User: My target is a YybH family protein from Actinomycetes: MLDTVYEPEAVFVRRDGVRVSGAERRAANAGILALGRPIEVTPRQVHVAGDLALLIVDWSIEGHLAATATDVAKRGEDGLWRYVIDNPFGIDAP
My starting design is a 68-residue minibinder: EAELFAEKGVKIVADGGDAVLFADKEVAEKLSEKFPVEKIGNTDRYRAKIPRSYVLFITVILLNLFDR

Backbone model:
């Protein structure tokens, strides 16, 4: 169910700037949840233009790291929004 | 409107069990369509119970909820 909020070819941008998708993207998400540490998320800004949305999201994992994500979502023909770019380190990437 | 939850401000905290989303009444009324919501004491703030796994995707989940 949760994988359905991503486009099949959605891009995840690693902290080192390398873009990955598919199974590698899913593994990154699973690893964060498996840490079992407190997580905070604050959607700071959402900017919608037609079927595109720019998402600025503050997040943190206690005792690990914090960053501001700059993500892109697209509304498909079925009316559902899905991530197309998941860029969790945003302005903090090297 | 799809941007409302960000304009009003929401915060999601996950600490062990299910996650909790904190919001004002307007955002909470919309959240109650999908999630259990409770008023916090005698305040104008509300908390919604969210599955922990949703925390990583919460912004798009909210987009879909508020785009109706």
């Amino acid at each position: 169910m949760l994988d359905t909020v991503y486009e099949p070819e959605a891009v995840f941008v690693r902290r080192d700037g390398v873009r990955v998708s598919g199974a590698e993207r899913r593994a990154a998400n699973a690893g964060i949840l498996a840490l079992g540490r407190p997580i905070e998320v604050t959607p700071r800004q959402v900017h919608v233009a037609g079927d595109l949305a720019l998402l600025i999201v503050d997040w943190s994992i206690e005792g690990h790291l914090a960053a501001t994500a700059t993500d892109v979502a697209k509304r498909g023909e079925d009316g559902l929004w899905r991530y197309v770019i998941d860029n969790p380190f945003g302005i903090d990437a090297p | 409107e799809a941007e409302l939850f960000a304009e009003k401000g929401v915060k999601i905290v996950a600490d062990g069990g299910d996650a909790v989303l904190f919001a004002d009444k307007e955002v909470a009324e919309k959240l109650s369509e999908k999630f259990p919501v409770e008023k916090i004491g005698n305040t104008d703030r509300y908390r919604a119970k969210i599955p922990r796994s949703y925390v990583l995707f919460i912004t798009v989940i909210l987009l879909n909820l508020f785009d109706r």
How does it sit on the target?

Advisor: The structures and effects I describe come from a structural model, so they are plausible predictions rather than measurements. The binder's first strand pairs with the target strand at I39 and V41, and its opening loop lies along target P43 to V48. Binder residues 54 to 64, a loop running into the second helix, cover a hydrophobic surface that includes target V5, L33, W81 and Y83. Each step modifies the template, meaning the best design so far.

User: The first step is I40V with V60L. Binder I40 has no stable target contact, while V60 rests on target V5, W81 and Y83. What's the predicted effect on binding?

Advisor: Negative. The starting design remains the template. Binder L60 adds target R82 and V40 stays off the interface, but binder A6, V55 and L56 lose contacts. Either mutation could be responsible.

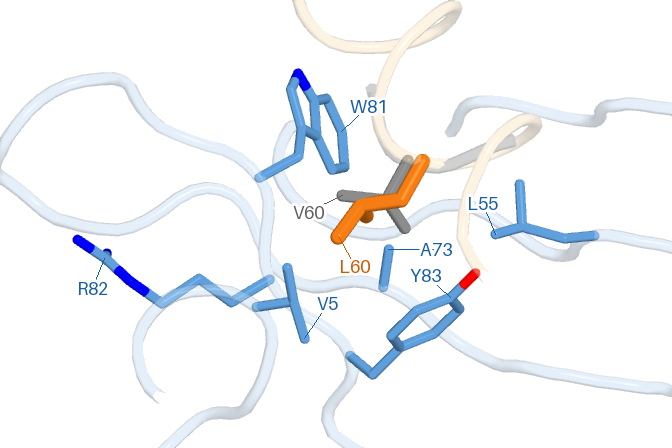
V60L is shown near target V5, W81, R82 and Y83, with the old side chain gray, the new one orange and target residues blue. Dashes in these pictures mark polar contacts in a single prediction; only those that persist from model to model count as bonds in the text.

User: Binder E3 touches target V46 and V48, and binder I58 touches target V41. What verdict would you give E3Y with I58R?

Advisor: Unfavourable; predicted binding drops sharply. Binder Y3 keeps both neighbours, and R58 forms salt bridges with target D71 and D86. Burying a charge beside target V41 and V57 may cost more than those bridges repay.

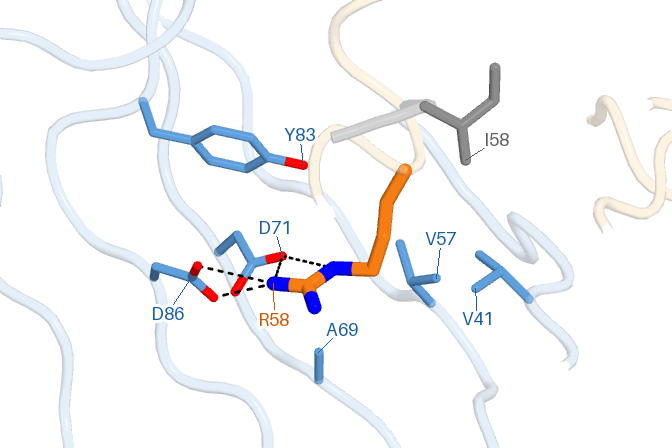
I58R is shown with target V41, V57, D71 and D86.

User: Binder S53 grazes target L2 and L33, while binder L63 sits against target L55 and W81. Would ordering S53G with L63I give me a better binder?

Advisor: No, the prediction is an equivalent binder, so the template stays. Binder G53 remains peripheral, and I63 keeps both partners while adding target V46. Isoleucine probably fills much the same hydrophobic space as leucine.

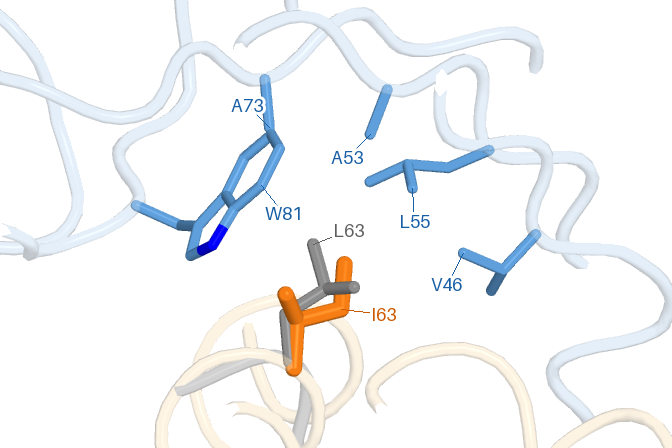
L63I is shown with target V46, L55 and W81.

User: Binder A14 makes a backbone hydrogen bond with target I39, and binder V60 contacts target V5, W81 and Y83. Would you expect A14P with V60L to help engagement?

Advisor: Yes, it is predicted to help, and this becomes the template. Binder P14 settles against target G36 and R37, and binder L60 adds target R82. The strand pairing shifts, with binder E7, V10 and I12 bonding to the backbone of target P43, V41 and I39. Proline cannot donate a backbone hydrogen bond, which may encourage that shift. Since V60L also appears in a losing pair, its partner mutation seems to matter.

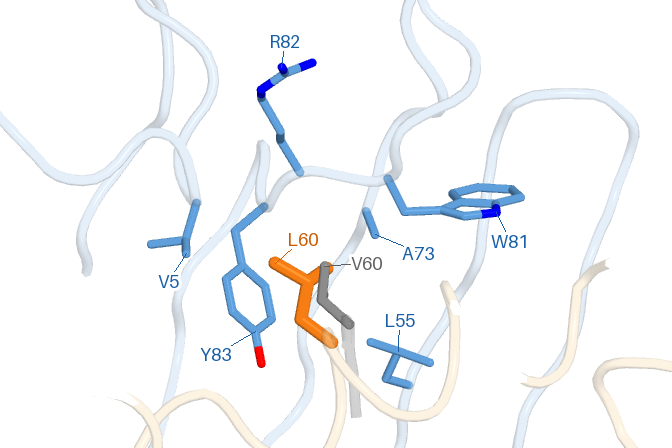
V60L is shown with target V5, W81, R82 and Y83.

User: Binder E3 now only brushes target V46 to V48, while binder L60 meets target V5 and W81 to Y83. Is E3I with L60F expected to keep, gain or lose binding?

Advisor: It is expected to lose a great deal. Binder I3 merely grazes target V46. Binder F60 keeps leucine's partners and adds a backbone hydrogen bond to target Y83, but binder T59 leaves target L55. The ring may be too bulky for the helix to seat well.

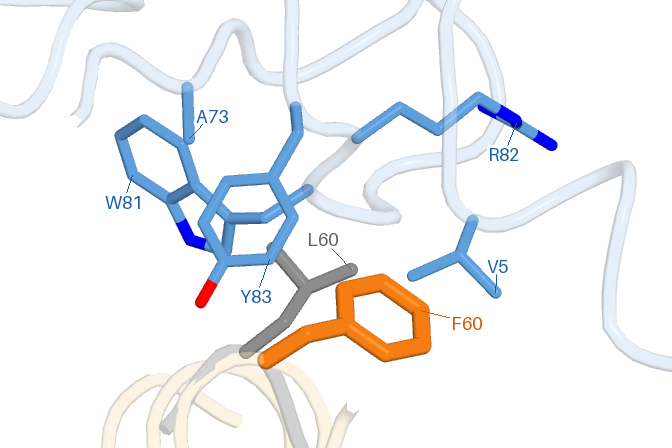
L60F is shown with target V5, W81, R82 and Y83.

User: Binder F5 lies on target P43 and V46, and binder R52 hydrogen-bonds to the backbone of target L33. Could F5N with R52K give a tighter hold?

Advisor: No, the modelled hold is much looser. Binder N5 has no lasting contact, K52 loses the hydrogen bond, and E7 loses its backbone pairing. Small, polar asparagine probably cannot replace a ring on that hydrophobic patch, though the lysine may contribute too.

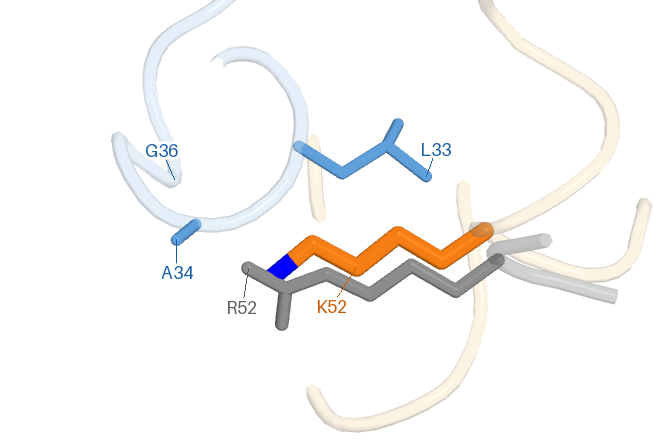
R52K is shown with target L33, A34 and G36.

User: Binder E3 skims target V46 to V48, and binder S53 skims target L33. What's the predicted effect of E3R with S53R on binding?

Advisor: Strongly negative. Neither arginine finds a firm partner, and binder E7, V10 and I12 lose their backbone bonds to the target. That unpairing may account for the drop, but the local contacts don't explain why it happens.

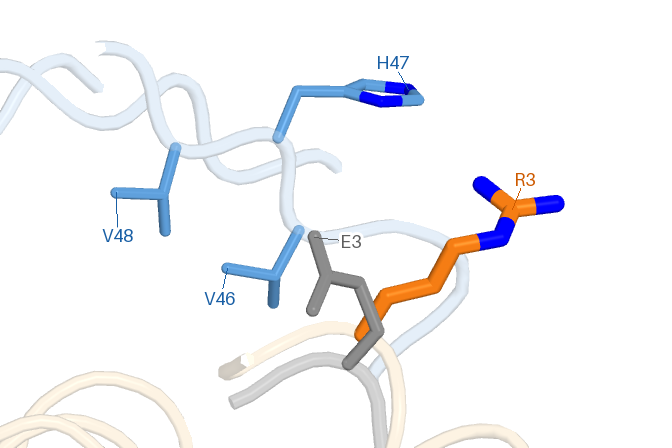
E3R is shown with target V46, H47 and V48.

User: Binder G9 lightly touches target V41 and T42, and binder V10 pairs with the backbone of target V41. What's your verdict on G9K with V10M?

Advisor: Favourable; computed binding goes up, and both mutations join the template. Binder K9 forms a salt bridge with target E40. Binder M10 keeps the backbone bond and lays its longer side chain on target V41 and P43. Both plausibly reinforce the paired strands, though their contributions can't be separated.

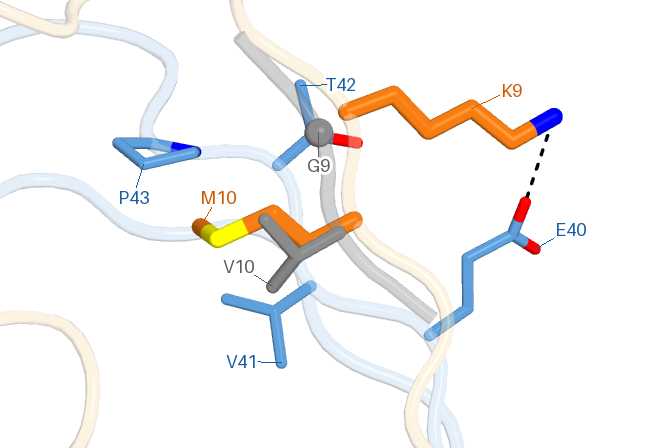
V10M and G9K are shown with target E40, V41, T42 and P43.

User: Binder I12 pairs with the backbone of target I39, and binder L63 leans on target W81. Would I get a better binder by ordering I12F with L63Y?

Advisor: No, a far worse one is predicted. Binder F12 adds target V41 and binder Y63 adds target V48, but binder F5, M10 and R52 lose packing. The larger rings may crowd out existing contacts.

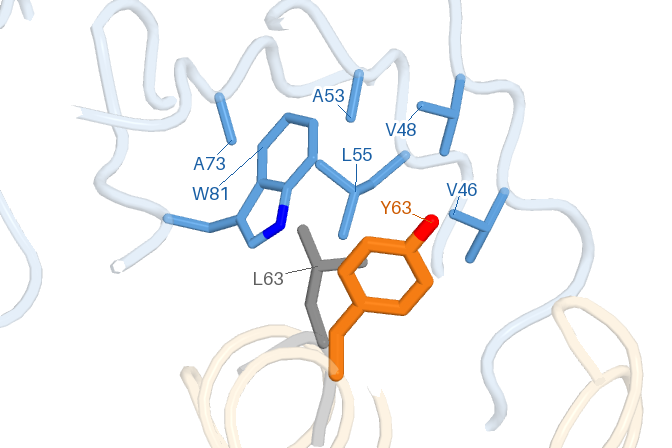
L63Y is shown with target V48, L55 and W81.

User: Binder K8 has only glancing contact with target V41 to P43, and binder Y54 rests on target M1. Should K8F with Y54R help the binder engage?

Advisor: No, it is expected to hinder engagement. Binder F8 stays marginal, R54 has no stable partner, and the salt bridge from binder K9 to target E40 disappears. The pair seems to give up useful contacts while leaving a hydrophobic ring exposed.

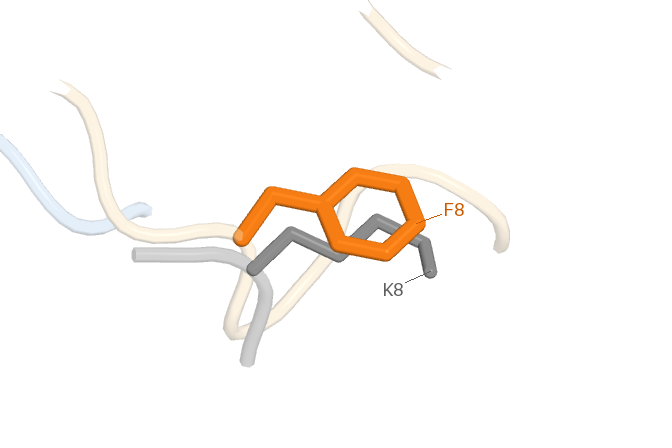
K8F is shown with no target residue close enough to be drawn.

User: Binder L56 contacts target N29, I32 and L33. Binder T59 touches target P43 and V57 and hydrogen-bonds to target Y83. Could L56F with T59W tighten the hold?

Advisor: No, the predicted hold is far looser. Binder F56 keeps the same neighbours. Binder W59 loses the hydrogen bond and reaches target V41, which binder M10 and I58 no longer pack against. Tryptophan is probably too large here and displaces them.

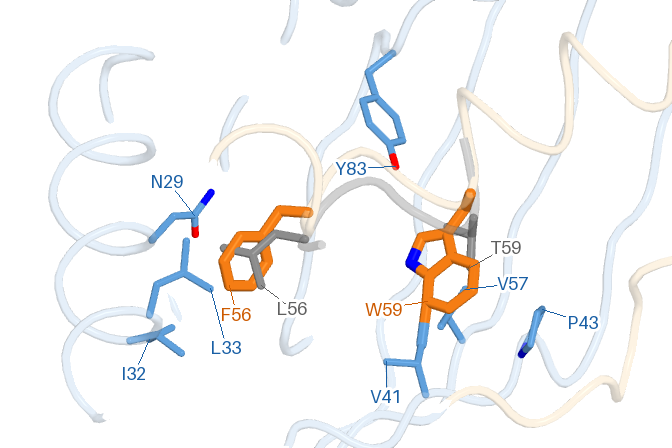
T59W and L56F are shown with target N29, I32, L33, V41, P43, V57 and Y83.

User: Binder K9 has its salt bridge with target E40, and binder R68 hardly reaches target R75. How should K9G with R68W affect modelled binding?

Advisor: Negatively. Binder W68 gains target V46, V48 and W81, but binder G9 cannot form the bridge, and T59 loses its bond to target Y83. This suggests the lysine is useful, although the tryptophan could carry its own cost.

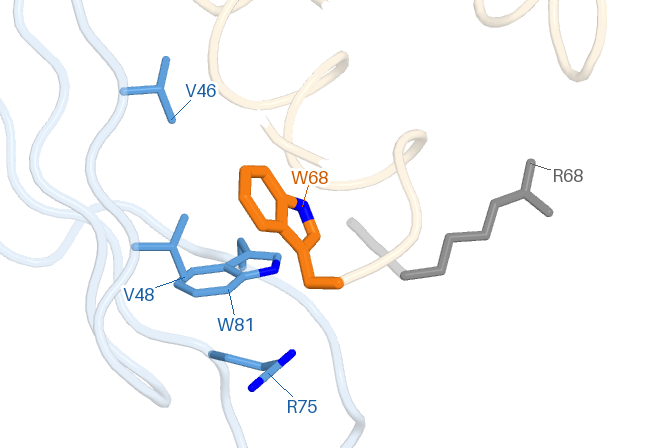
R68W is shown with target V46, V48, R75 and W81, with the old binder laid onto the new pose.

User: Binder A6 brushes target P43 to V46, and binder V13 brushes target P38. How would you judge A6P with V13A?

Advisor: Unfavourable; predicted binding falls steeply. Binder A13 sits more snugly on target P38, while binder P6 only grazes target P43. Binder E7 and T59 lose their hydrogen bonds to the target. Proline's rigid backbone may bend the loop away from its pairing geometry.

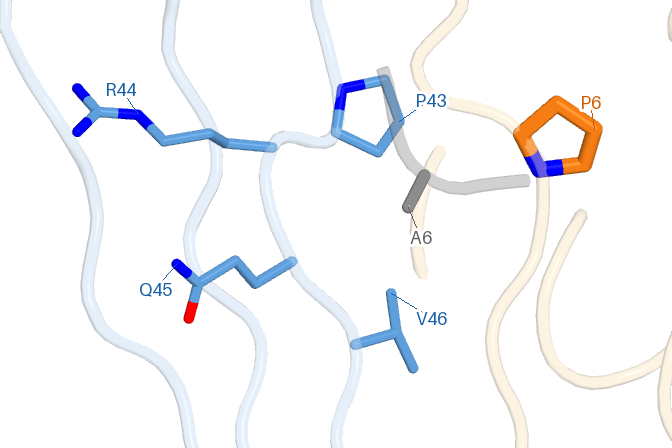
A6P is shown with target P43, R44, Q45 and V46.

User: Binder E3 skims target V46 and H47, while binder R52 lies against target L33 and bonds to its backbone. Would ordering E3Y with R52F improve on what I have?

Advisor: No, it is modelled as an equivalent binder, and the template is unchanged. Binder Y3 finds no steady partner, while F52 covers target L33 and I39. Hydrophobic contact may compensate for arginine's lost hydrogen bond.

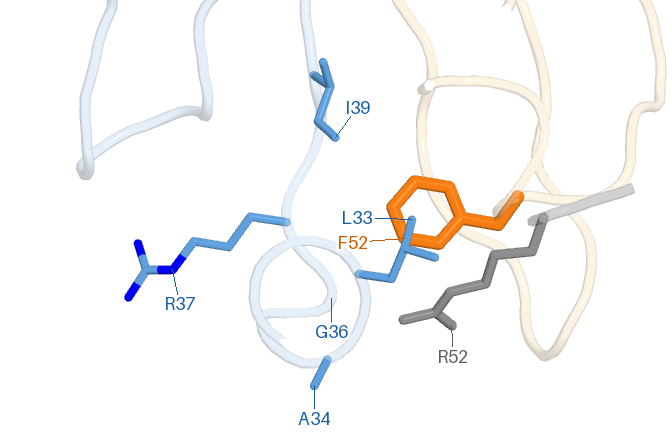
R52F is shown with target L33, G36 and I39.

User: Binder E3 still skims target V46 and H47, and binder L60 contacts target V5 and W81 to Y83. Would you expect E3F with L60V to help?

Advisor: No, it is predicted to hinder engagement severely. Binder F3 settles on target V46 and V48, but binder V60 loses target R82, and binder M10 and T59 also lose contacts. Valine may underfill the site in this template. The similar ring in E3Y appears tolerated alongside R52F, which points toward L60V without proving it.

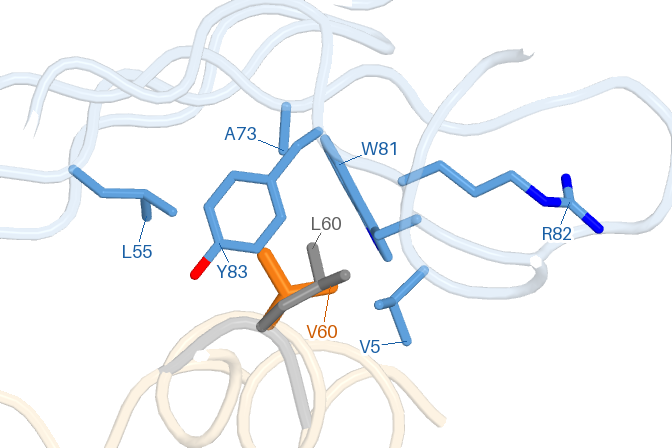
L60V is shown with target V5, W81, R82 and Y83.

User: Binder L4 grazes target V46 and V48, and binder N64 touches target W81 and hydrogen-bonds to its backbone. Is L4Y with N64W likely to keep, gain or lose binding?

Advisor: It is predicted to lose binding. Binder Y4 rests on target V48 and binder W64 on target L80 and W81, but the hydrogen bond is gone. A small amide probably suits that exposed backbone better than a large ring.

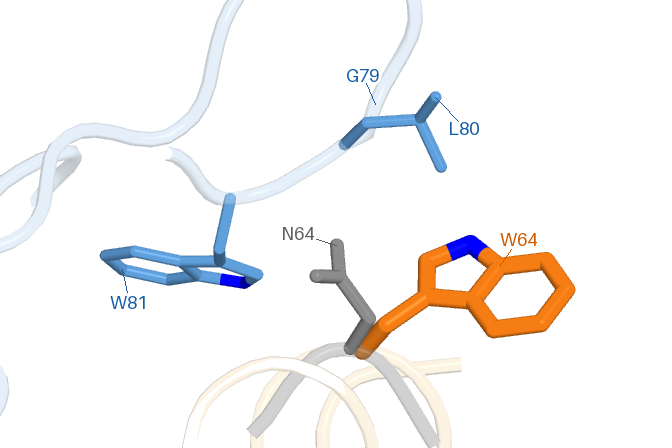
N64W is shown with target G79, L80 and W81.

User: Binder P14 meets target G36 and R37, and binder L56 meets target N29, I32 and L33. Should P14F with L56M keep, gain or lose binding?

Advisor: It is expected to keep it, so the template stands. Binder F14 adds target L33 and I39, and binder M56 retains leucine's partners, while binder T59 slips off target P43. The gains and losses may cancel, and proline does not seem essential at position 14.

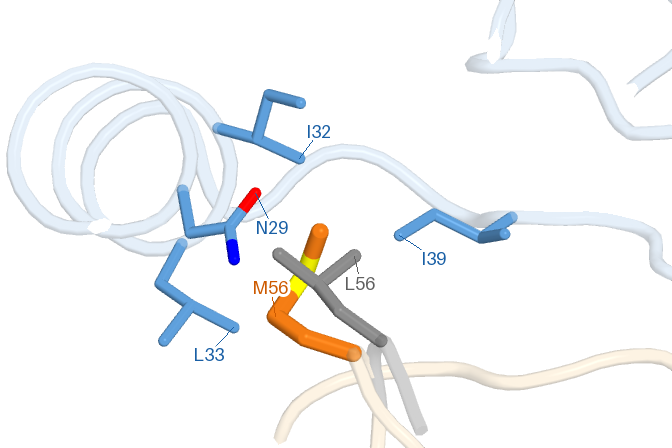
L56M is shown with target N29, I32, L33 and I39.

User: Which design comes out best overall?

Advisor: The template carrying G9K, V10M, A14P and V60L is predicted to bind far better than the start, with a confidently modelled interface. Its sequence is: EAELFAEKKMKIVPDGGDAVLFADKEVAEKLSEKFPVEKIGNTDRYRAKIPRSYVLFITLILLNLFDR

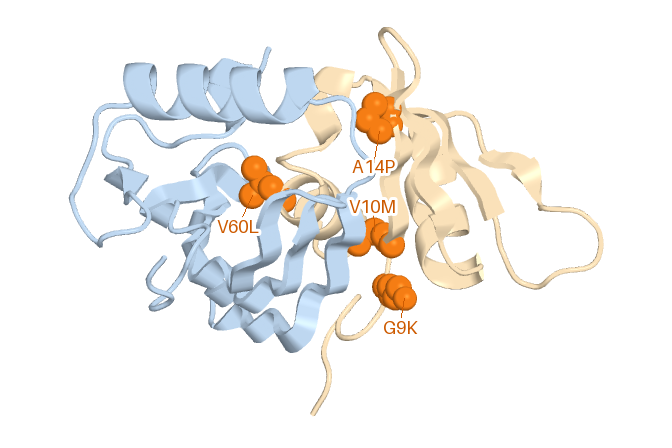
The whole final complex is shown with the target pale blue, the binder pale orange and the side chains that differ from the start as orange spheres.

User: What does this target want from a binder?

Advisor: Because the mutations come in pairs, single-position preferences are inferences. The predictions favor backbone pairing from binder positions 7, 10 and 12 to target P43, V41 and I39. Supporting it are a lysine at 9 facing target E40, a flexible hydrophobic side chain at 10, a phenylalanine at 5, and proline or phenylalanine at 14.

On the hydrophobic surface, they favor medium-sized binder side chains: leucine or methionine at 56, leucine at 60, and leucine or isoleucine at 63. Binder F57 and D67 also carry contacts but are untested. Small polar residues suit binder 59 and 64, which hydrogen-bond to target Y83 and W81, while 52 accepts arginine or phenylalanine.

The predictions disfavor large rings at binder 59, 60, 63 and 64, arginine at 58, proline at 6, and changes that undo the strand pairing. Added contacts seldom seem to pay when they displace those already holding the strand and helix in place.